The target is a CARD domain-containing protein from the snail Biomphalaria; CARD domains typically mediate protein–protein interactions.

Target sequence: MSGDTKTVEMDKKPKDVMKVSSHSLLECFNLEKRKSLLLQMINSINDCEIEDLIDKLFEKKVIEFHQMFTIKDGIIKKNVSDLIQGIKSESDTLLKALIEVLNEIENGQIVEEILDKNK

The binder is an antibody Fv, with a heavy variable domain (VH) and a light variable domain (VL).

Starting design: VH: QVQLVQSGAEVKKPGSSVKVSCKASGYHILAYNLHWVRQAPGQGLEWMGVILPRVGITDYNQRFKGRVTITADESTSTAYMELSSLRSEDTAVYYCARDSLSGGFLRYWGQGTLVTVSS VL: DIVMTQTPLSLSVTPGQPASISCRSSRSLLHDYGDSLLHWYLQKPGQSPQLLIYKASERDIGVPDRFSGSGSGTDFTLKISRVEAEDVGVYYCSQTLELPLTFGQGTKLEIK

Co-folded model of the target and the binder:
């Protein structure tokens, strides 16, 4: 019933290492492959998570106020997919913000799962 | 039936703070954004800020320079607006209003809360 | 910030006659999906604002059909085909394209 040293070693995986690794792997792909992977990630997250994603994109100022409520009106995953398909440049701040926010969801588990499926 | 019911009128001294409540019923408070708008006597409408309550993101009119804090409490279905460092020109009726996902317009308004700032 | 300019600021109308209020924005309010994000509110004496028209031309539920909105981009009009005593108050246009939300200065409608 007393505590021991075994507890100290159970939580050694730092979240930051996993996020950096996933982010770096995504940056190795060309724009069209990155967009394809993002679309897969969007389709695998739940409704609450995708609504939170939209709010966080607005907080990061990569979408405007009117885009935020327009995306939420109707079929949200379709509207987010259209937003992703509209990205024309690897330097688009929306692309970077999408990767960052998706890495925050479930501690990057969605990003890891999609990257694993596409190796 | 959507309803927004605000706290009662207040009289405040310059330099103090006021916290106005807005109790939402007829919908889930996390489902829509809530705005605060004020109206000085004989004047027009002035937007103060918004809360995106799912993630607690706020955006404020820069005219208030950090004097405004908007919060929401899901457990009581109540939003709050706190205005600090009150001045006589802050004498106004303060409204909460719920937006719409279809265009961001303010469809439902509280009854208003008169805040009078006098020495 | 988007500046909203209403004309006239005051309007006195004989009951049964039409009324027209203009609203101009400093930037186009047309968003990516084709709607103009311009809305009209009426504030009756002693009351909260109430929505009349949203997205330039859509009447809110319960608003009489004598109210109509038109316009696109930067120039918008609210019309009342036959003014009634209950229409007295201050009319505001507003935009939701970007934050901060902004309102016109208001148009006070009175009965002659």
């Amino acid at each position: 019933m007393s505590g021991d040293t075994k507890t100290v070693e159970m939580d050694k995986k730092p979240k930051d290492v996993m996020k950096v690794s996933s982010h770096s792997l995504l940056e190795c792909f060309n724009l069209e492959k990155r967009k394809s992977l993002l679309l897969q990630m969007i389709n695998s997250i739940n409704d609450c998570e995708i609504e939170d994603l939209i709010d966080k994109l607005f907080e990061k100022k990569v979408i405007e106020f009117h885009q935020m409520f327009t995306i939420k009106d109707g079929i949200i995953k379709k509207n987010v997919s259209d937003l992703i398909q509209g990205i024309k440049s690897e330097s688009d701040t929306l692309l970077k913000a999408l990767i960052e926010v998706l890495n925050e969801i479930e501690n990057g588990q969605i990003v890891e799962e999609i990257l694993d499926k596409n190796k | 039936q959507v309803q927004l019911v605000q706290s009662g009128a207040e009289v405040k001294k310059p330099g103090s703070s006021v916290k106005v409540s807005c109790k939402a019923s007829g919908y889930h408070i996390l489902a829509y954004n809530l705005h605060w708008v004020r109206q000085a006597p004989g004047q027009g409408l002035e937007w103060m800020g918004v809360i995106l309550p799912r993630v607690g993101i706020t955006d404020y009119n820069q005219r208030f320079k950090g004097r405004v804090t908007i919060t929401a409490d899901e457990s009581t279905s109540t939003a709050y607006m706190e205005l600090s460092s009150l001045r006589s020109e802050d004498t106004a009726v303060y409204y909460c209003a719920r937006d719409s996902l279809s265009g961001g317009f303010l469809r439902y308004w509280g009854q208003g809360t008169l805040v009078t700032v006098s020495s | 910030d988007i500046v909203m300019t209403q004309t006239p600021l005051s309007l006195s109308v004989t009951p049964g006659q039409p009324a027209s209020i203009s609203c101009r924005s400093s930037r186009s309010l047309l968003h990516d999906y084709g709607d103009s994000l311009l809305h009209w509110y009426l504030q009756k004496p002693g009351q909260s604002p109430q929505l009349l028209i949203y997205k330039a031309s859509e009447r809110d539920i319960g608003v009489p059909d004598r109210f109509s909105g038109s316009g696109s981009g930067t120039d918008f009009t609210l019309k009342i085909s036959r003014v009634e005593a209950e229409d007295v108050g201050v009319y505001y246009c507003s935009q939701t394209l970007e934050l901060p939300l902004t309102f016109g200065q208001g148009t006070k409608l009175e009965i002659k």

Residues are numbered sequentially along each chain, not by an antibody scheme. Structures and binding effects alike are computed, not measured, and may be wrong.

In the starting model, the antibody sits across two helical stretches of the target and the short loop between them. VL Leu99 rests against target Phe58 and Phe65, while VH His35 and VL Leu101 also meet Phe65. VH Leu52 covers target Asp55, Phe58 and Met68. Around this greasy center lies a charged rim: VH Arg54 pairs with target Glu51 and Asp52, and VH Asp59 pairs with target Lys61. On the light-chain side, His31, Leu37 and Leu97 lie against target His66, and Tyr33 against Thr70. This design is the first parent. Each variant below is compared with the parent of the moment, which changes only when a variant is predicted to bind better.

## VH G103K + VL Y33R

Any binding benefit from VH G103K + VL Y33R? One substitution is in CDR-H3, the other in CDR-L1.

Prediction: None. It's a severe liability, and the parent stays. In the parent, VH Gly103 only grazes target Phe69, while VL Tyr33 lies against target Thr70. With both substitutions, the model no longer settles on a reliable way of docking, so no new contacts can be read. Two long, positively charged side chains arriving together may disturb this edge, but the pair doesn't show which one matters more.

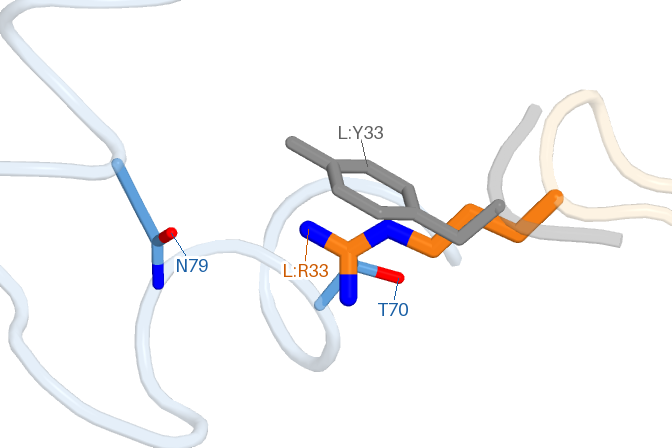
Close-up of VL Y33R near target Thr70 and Asn79, with the old side chain gray, the new one orange and the target's residues blue. Here and below, any dashes link polar atoms that lie close in one sampled model; only those that persist from model to model count as bonds in the text.

## VH L101K

Verdict on VH L101K, a substitution in CDR-H3?

Prediction: Neutral. The parent stays. VH Leu101 packs against target Lys72; Lys101 gives that up and makes only light contact with target Phe69 and Asp73. Elsewhere, VH Leu52 loses its contact with target Phe58, and VH Arg54 loses its salt bridge to target Glu51. Two lysines repel each other, which may explain the lost Lys72 contact. Why the other losses carry no visible cost is not clear from the contacts.

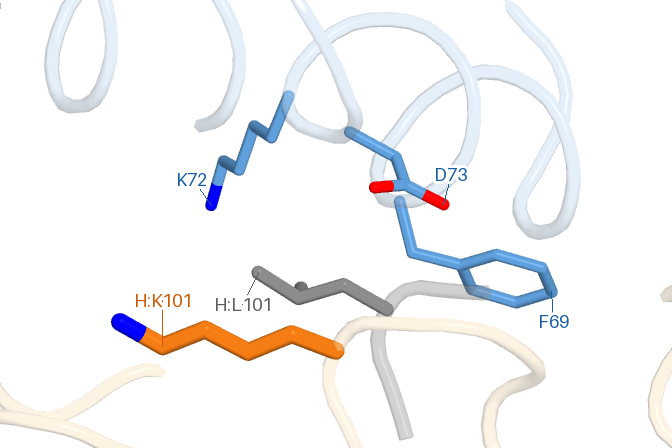
Close-up of VH L101K with target Phe69, Lys72 and Asp73.

## VL L99W

What does VL L99W, in CDR-L3, do to the binder's affinity for the target?

Prediction: It lowers it sharply. The parent stays. VL Leu99 packs against target Phe58 and Phe65, at the center of the interface. With Trp99, the modelled complex loses its dependable docking arrangement. Tryptophan is still hydrophobic but much larger than leucine, so a likely reason is that the space here is too small for it.

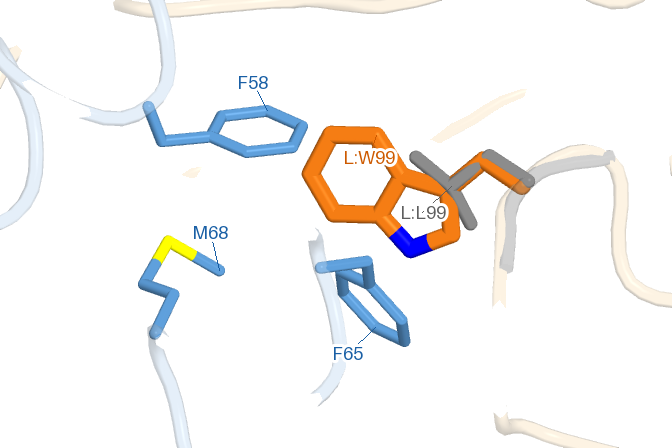
Close-up of VL L99W, laid onto the earlier design's pose, with target Phe58, Phe65 and Met68.

## VH N33Y + VL L99D

Explain what VH N33Y + VL L99D does to the binding of the binder. The first substitution is in CDR-H1, the second in CDR-L3.

Prediction: It impairs binding badly. The parent stays. VH Asn33 makes only slight contact with target Phe65 and Met68, whereas VL Leu99 packs on Phe58 and Phe65. The variant yields no trustworthy interface. A negative charge facing two aromatic rings is a plausible cause, though Tyr33 arrives at the same time and its share can't be separated.

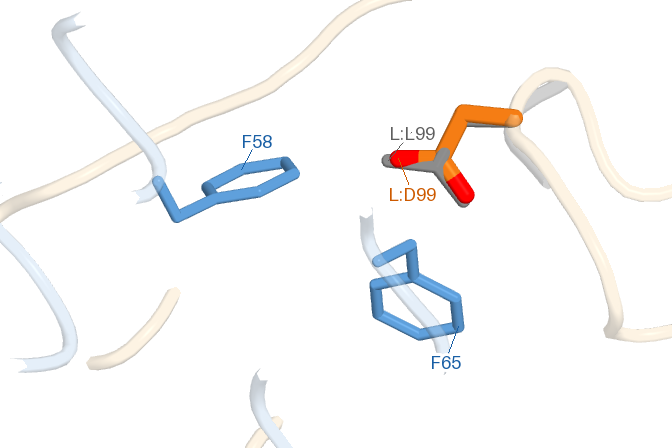
Close-up of VL L99D, laid onto the earlier design's pose, with target Phe58 and Phe65.

## VL L99N

Any binding benefit from VL L99N, again in CDR-L3?

Prediction: None. It's a severe liability, and the parent stays. This time the substitution stands alone. Leu99's packing on target Phe58 and Phe65 is replaced by a model with no clear docking solution. Asparagine is close to leucine in size but polar, so the loss probably reflects the need for a greasy side chain between these rings.

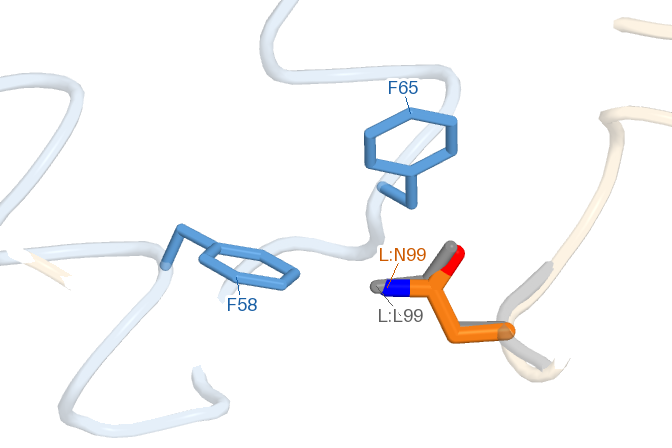
Close-up of VL L99N, laid onto the earlier design's pose, with target Phe58 and Phe65.

## VH V55N + VL L97H

Verdict on VH V55N + VL L97H? The substitutions are in CDR-H2 and CDR-L3.

Prediction: Neutral. The parent stays. VH Val55 packs on target Asp52 and Asp55; Asn55 touches the same two residues only weakly. VL Leu97 packs on target His66, and His97 keeps that packing while its backbone gains a hydrogen bond with His66. VH Leu101 also loses its contact with target Lys72. The weaker and stronger contacts may offset each other, but the pair can't confirm it.

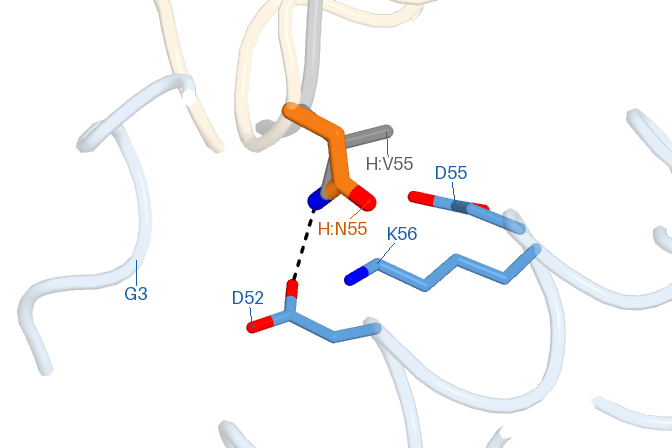
Close-up of VH V55N with target Gly3, Asp52, Asp55 and Lys56.

## VH I57V + VL Y33H

What does VH I57V + VL Y33H do to the binder's affinity for the target? The substitutions are in CDR-H2 and CDR-L1.

Prediction: Nothing meaningful; affinity holds steady, and the parent stays. VH Ile57 packs on target Asp55 and Glu59, while the slightly smaller Val57 keeps only Glu59. VL His33 still packs on target Thr70, as Tyr33 does. Both replacements are fairly mild, which probably explains why the interface tolerates them together.

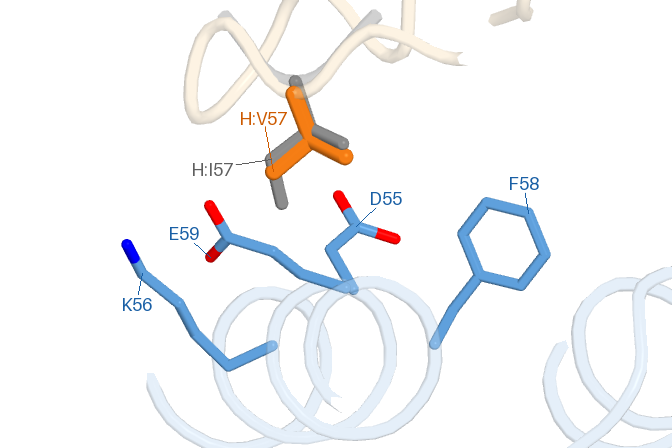
Close-up of VH I57V with target Asp55, Lys56, Phe58 and Glu59.

## VL L99F

Explain what VL L99F, in CDR-L3, does to the binding of the binder.

Prediction: It impairs binding strongly. The parent stays. Leu99 contacts target Phe58 and Phe65; with Phe99, the model can't place the partners with confidence. Another aromatic ring might look natural beside two phenylalanines, yet phenylalanine is bulkier than leucine. As with tryptophan, size is the likeliest objection.

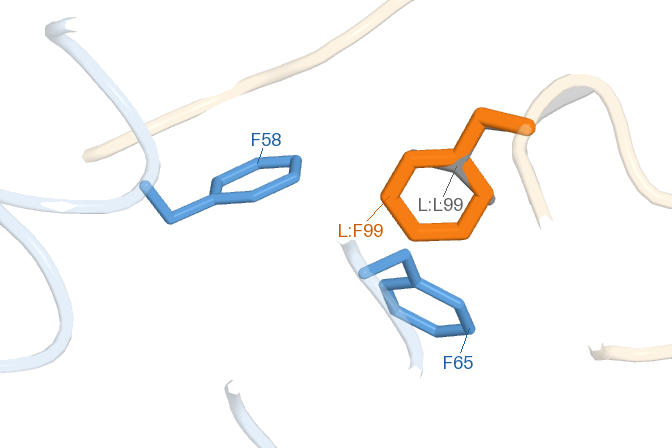
Close-up of VL L99F, laid onto the earlier design's pose, with target Phe58 and Phe65.

## VH L101K + VH G104P

Any binding benefit from VH L101K + VH G104P, both in CDR-H3?

Prediction: Yes, a predicted benefit. This variant becomes the parent, carrying both substitutions forward. Lys101 trades Leu101's packing on target Lys72 for a faint touch on Phe69. Gly104 only brushes Phe69, but Pro104 packs on target Phe65, His66 and Phe69. The whole pose shifts: VH Val50 gains Phe65 and VH Ile57 gains Lys56 and Phe58, while VL Leu101 loses Phe65. Since L101K alone is predicted neutral, the gain appears to need G104P, perhaps because proline offers a hydrophobic surface that glycine lacks.

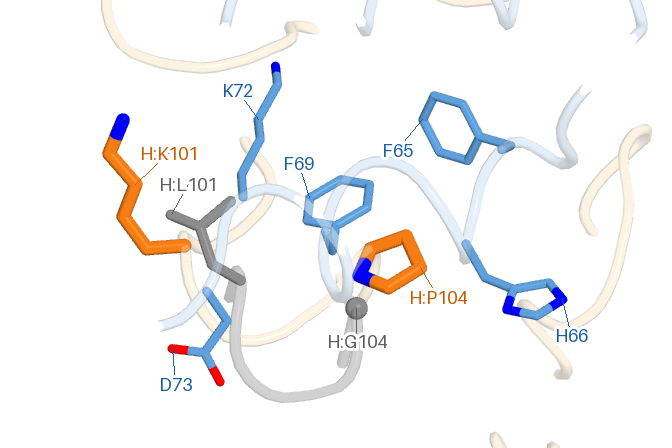
Close-up of VH G104P and VH L101K with target Phe65, His66, Phe69, Lys72 and Asp73.

## VH H35N + VH L52S

Verdict on VH H35N + VH L52S, in CDR-H1 and CDR-H2?

Prediction: Strongly detrimental. The parent stays. His35 packs on target Phe65, and Leu52 packs on Asp55, Phe58 and Met68. Neither contact can be traced in the variant, whose docking is uncertain. Serine is small and polar, so it probably can't replace leucine's greasy coverage. The loss of His35 may contribute too, and the two effects are not separated.

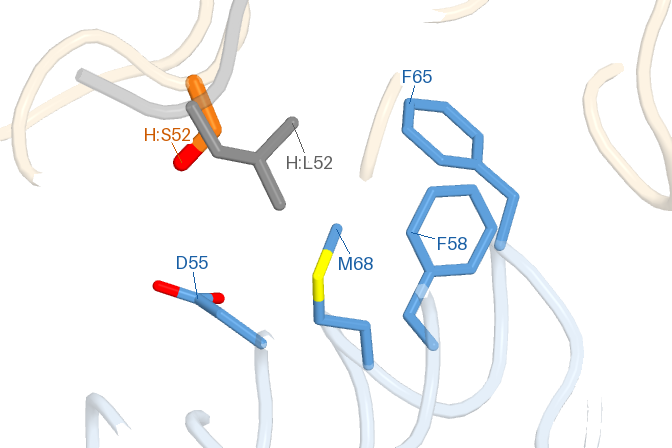
Close-up of VH L52S with target Asp55, Phe58, Phe65 and Met68.

## VH L52H + VH D59L

What does VH L52H + VH D59L, both in CDR-H2, do to the binder's affinity for the target?

Prediction: It lowers it sharply. The parent stays. Leu52 covers target Asp55, Phe58 and Met68, while Asp59 packs on Phe58 and forms a salt bridge with Lys61. The variant has no reliably modelled interface. Leu59 cannot pair with a lysine's charge, and His52 is more polar than leucine; either change, or both, could be responsible.

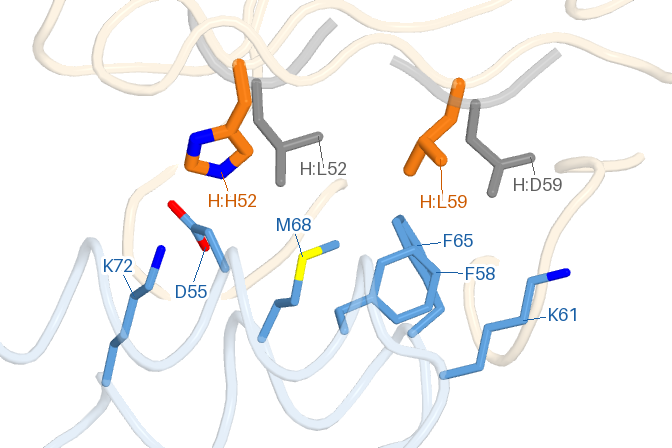
Close-up of VH L52H and VH D59L with target Asp55, Phe58, Lys61, Phe65, Met68 and Lys72.

## VH V55T

Explain what VH V55T, in CDR-H2, does to the binding of the binder.

Prediction: It enhances binding. This variant becomes the parent, with Thr55 carried forward. Val55 packs on target Asp52 and Asp55. Thr55 keeps both contacts and adds a hydrogen bond to Asp55. Threonine is close to valine in size but has a hydroxyl group, so the likely advantage is a polar contact gained without giving up packing.

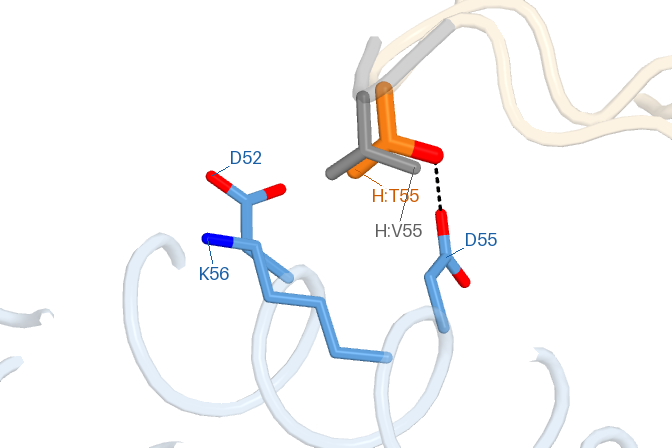
Close-up of VH V55T with target Asp52, Asp55 and Lys56.

## VH G56S + VL L101F

Any binding benefit from VH G56S + VL L101F? The substitutions are in CDR-H2 and CDR-L3.

Prediction: Yes, a predicted benefit. This variant becomes the parent, and both substitutions carry forward. VH position 56 has no lasting target contact as either glycine or serine. VL Leu101 has none in this parent either, but Phe101 packs on target Phe65. The larger aromatic side chain probably reaches what leucine does not, though the contribution of Ser56 remains untested on its own.

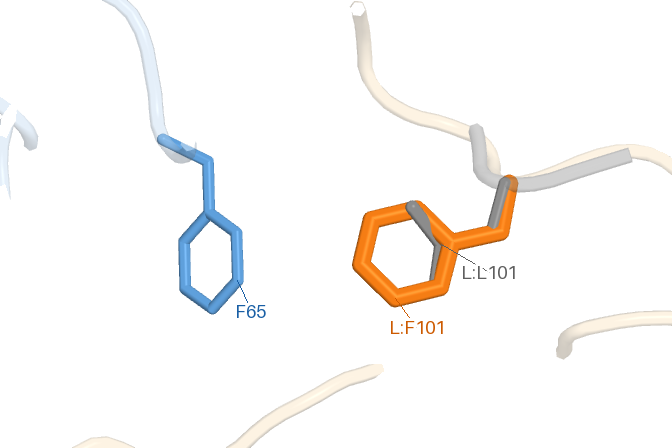
Close-up of VL L101F with target Phe65.

## VH D59I + VL L37F

Verdict on VH D59I + VL L37F, in CDR-H2 and CDR-L1?

Prediction: Detrimental. The parent stays. Asp59 packs on target Phe58 and forms a salt bridge with Lys61; Ile59 keeps the packing but loses the salt bridge. VL Phe37 packs on target His66 just as Leu37 does. VH Ile57 also loses its contact with Phe58. The missing charge pair is a reasonable explanation, but L37F can't be ruled out as a contributor.

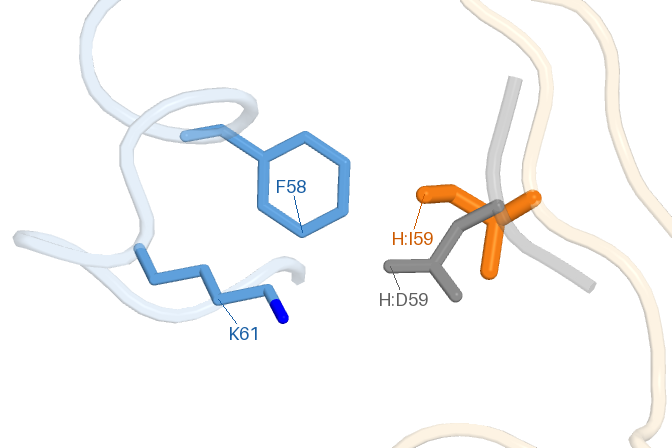
Close-up of VH D59I with target Phe58 and Lys61.

## The final design

The best design overall is the parent that emerges from VH G56S + VL L101F. Relative to the start, it carries VH V55T, G56S, L101K and G104P, plus VL L101F, and its predicted binding is far better.

Final design: VH: QVQLVQSGAEVKKPGSSVKVSCKASGYHILAYNLHWVRQAPGQGLEWMGVILPRTSITDYNQRFKGRVTITADESTSTAYMELSSLRSEDTAVYYCARDSKSGPFLRYWGQGTLVTVSS VL: DIVMTQTPLSLSVTPGQPASISCRSSRSLLHDYGDSLLHWYLQKPGQSPQLLIYKASERDIGVPDRFSGSGSGTDFTLKISRVEAEDVGVYYCSQTLELPFTFGQGTKLEIK

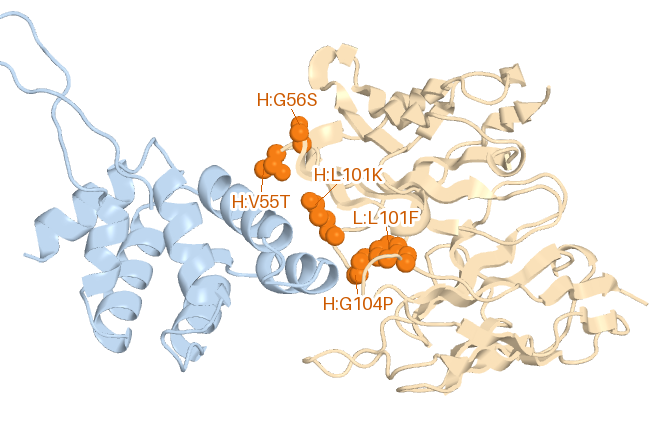
The whole final complex, with the target pale blue, the binder pale orange and the side chains that differ from the start shown as orange spheres.

## What this target wants from a binder

The predictions favor a hydrophobic center ringed by well-placed polar and charged contacts. Target Phe58 and Phe65 anchor that center. VL position 99 is its strictest point: leucine is favored, while asparagine, phenylalanine and tryptophan each fail alone, and aspartate fails alongside another substitution. Both polarity and extra bulk are best avoided there.

VH position 52 also seems to want leucine against Phe58 and Met68; serine and histidine both do badly, though always with a second substitution. VH His35 is worth keeping, with the same caution. Proline at VH 104 and phenylalanine at VL 101 add contact with Phe65, and each belongs to an improved pair.

On the rim, the predictions favor threonine at VH 55, which meets Asp52 and Asp55. They also favor an acid at VH 59 to pair with Lys61, since leucine and isoleucine both accompany losses there. VH Arg54 suits the acidic patch, although no replacement is tried. The edges look more forgiving: VL 33 accepts histidine beside Thr70 in a neutral pair, while arginine there is part of a pair that fails.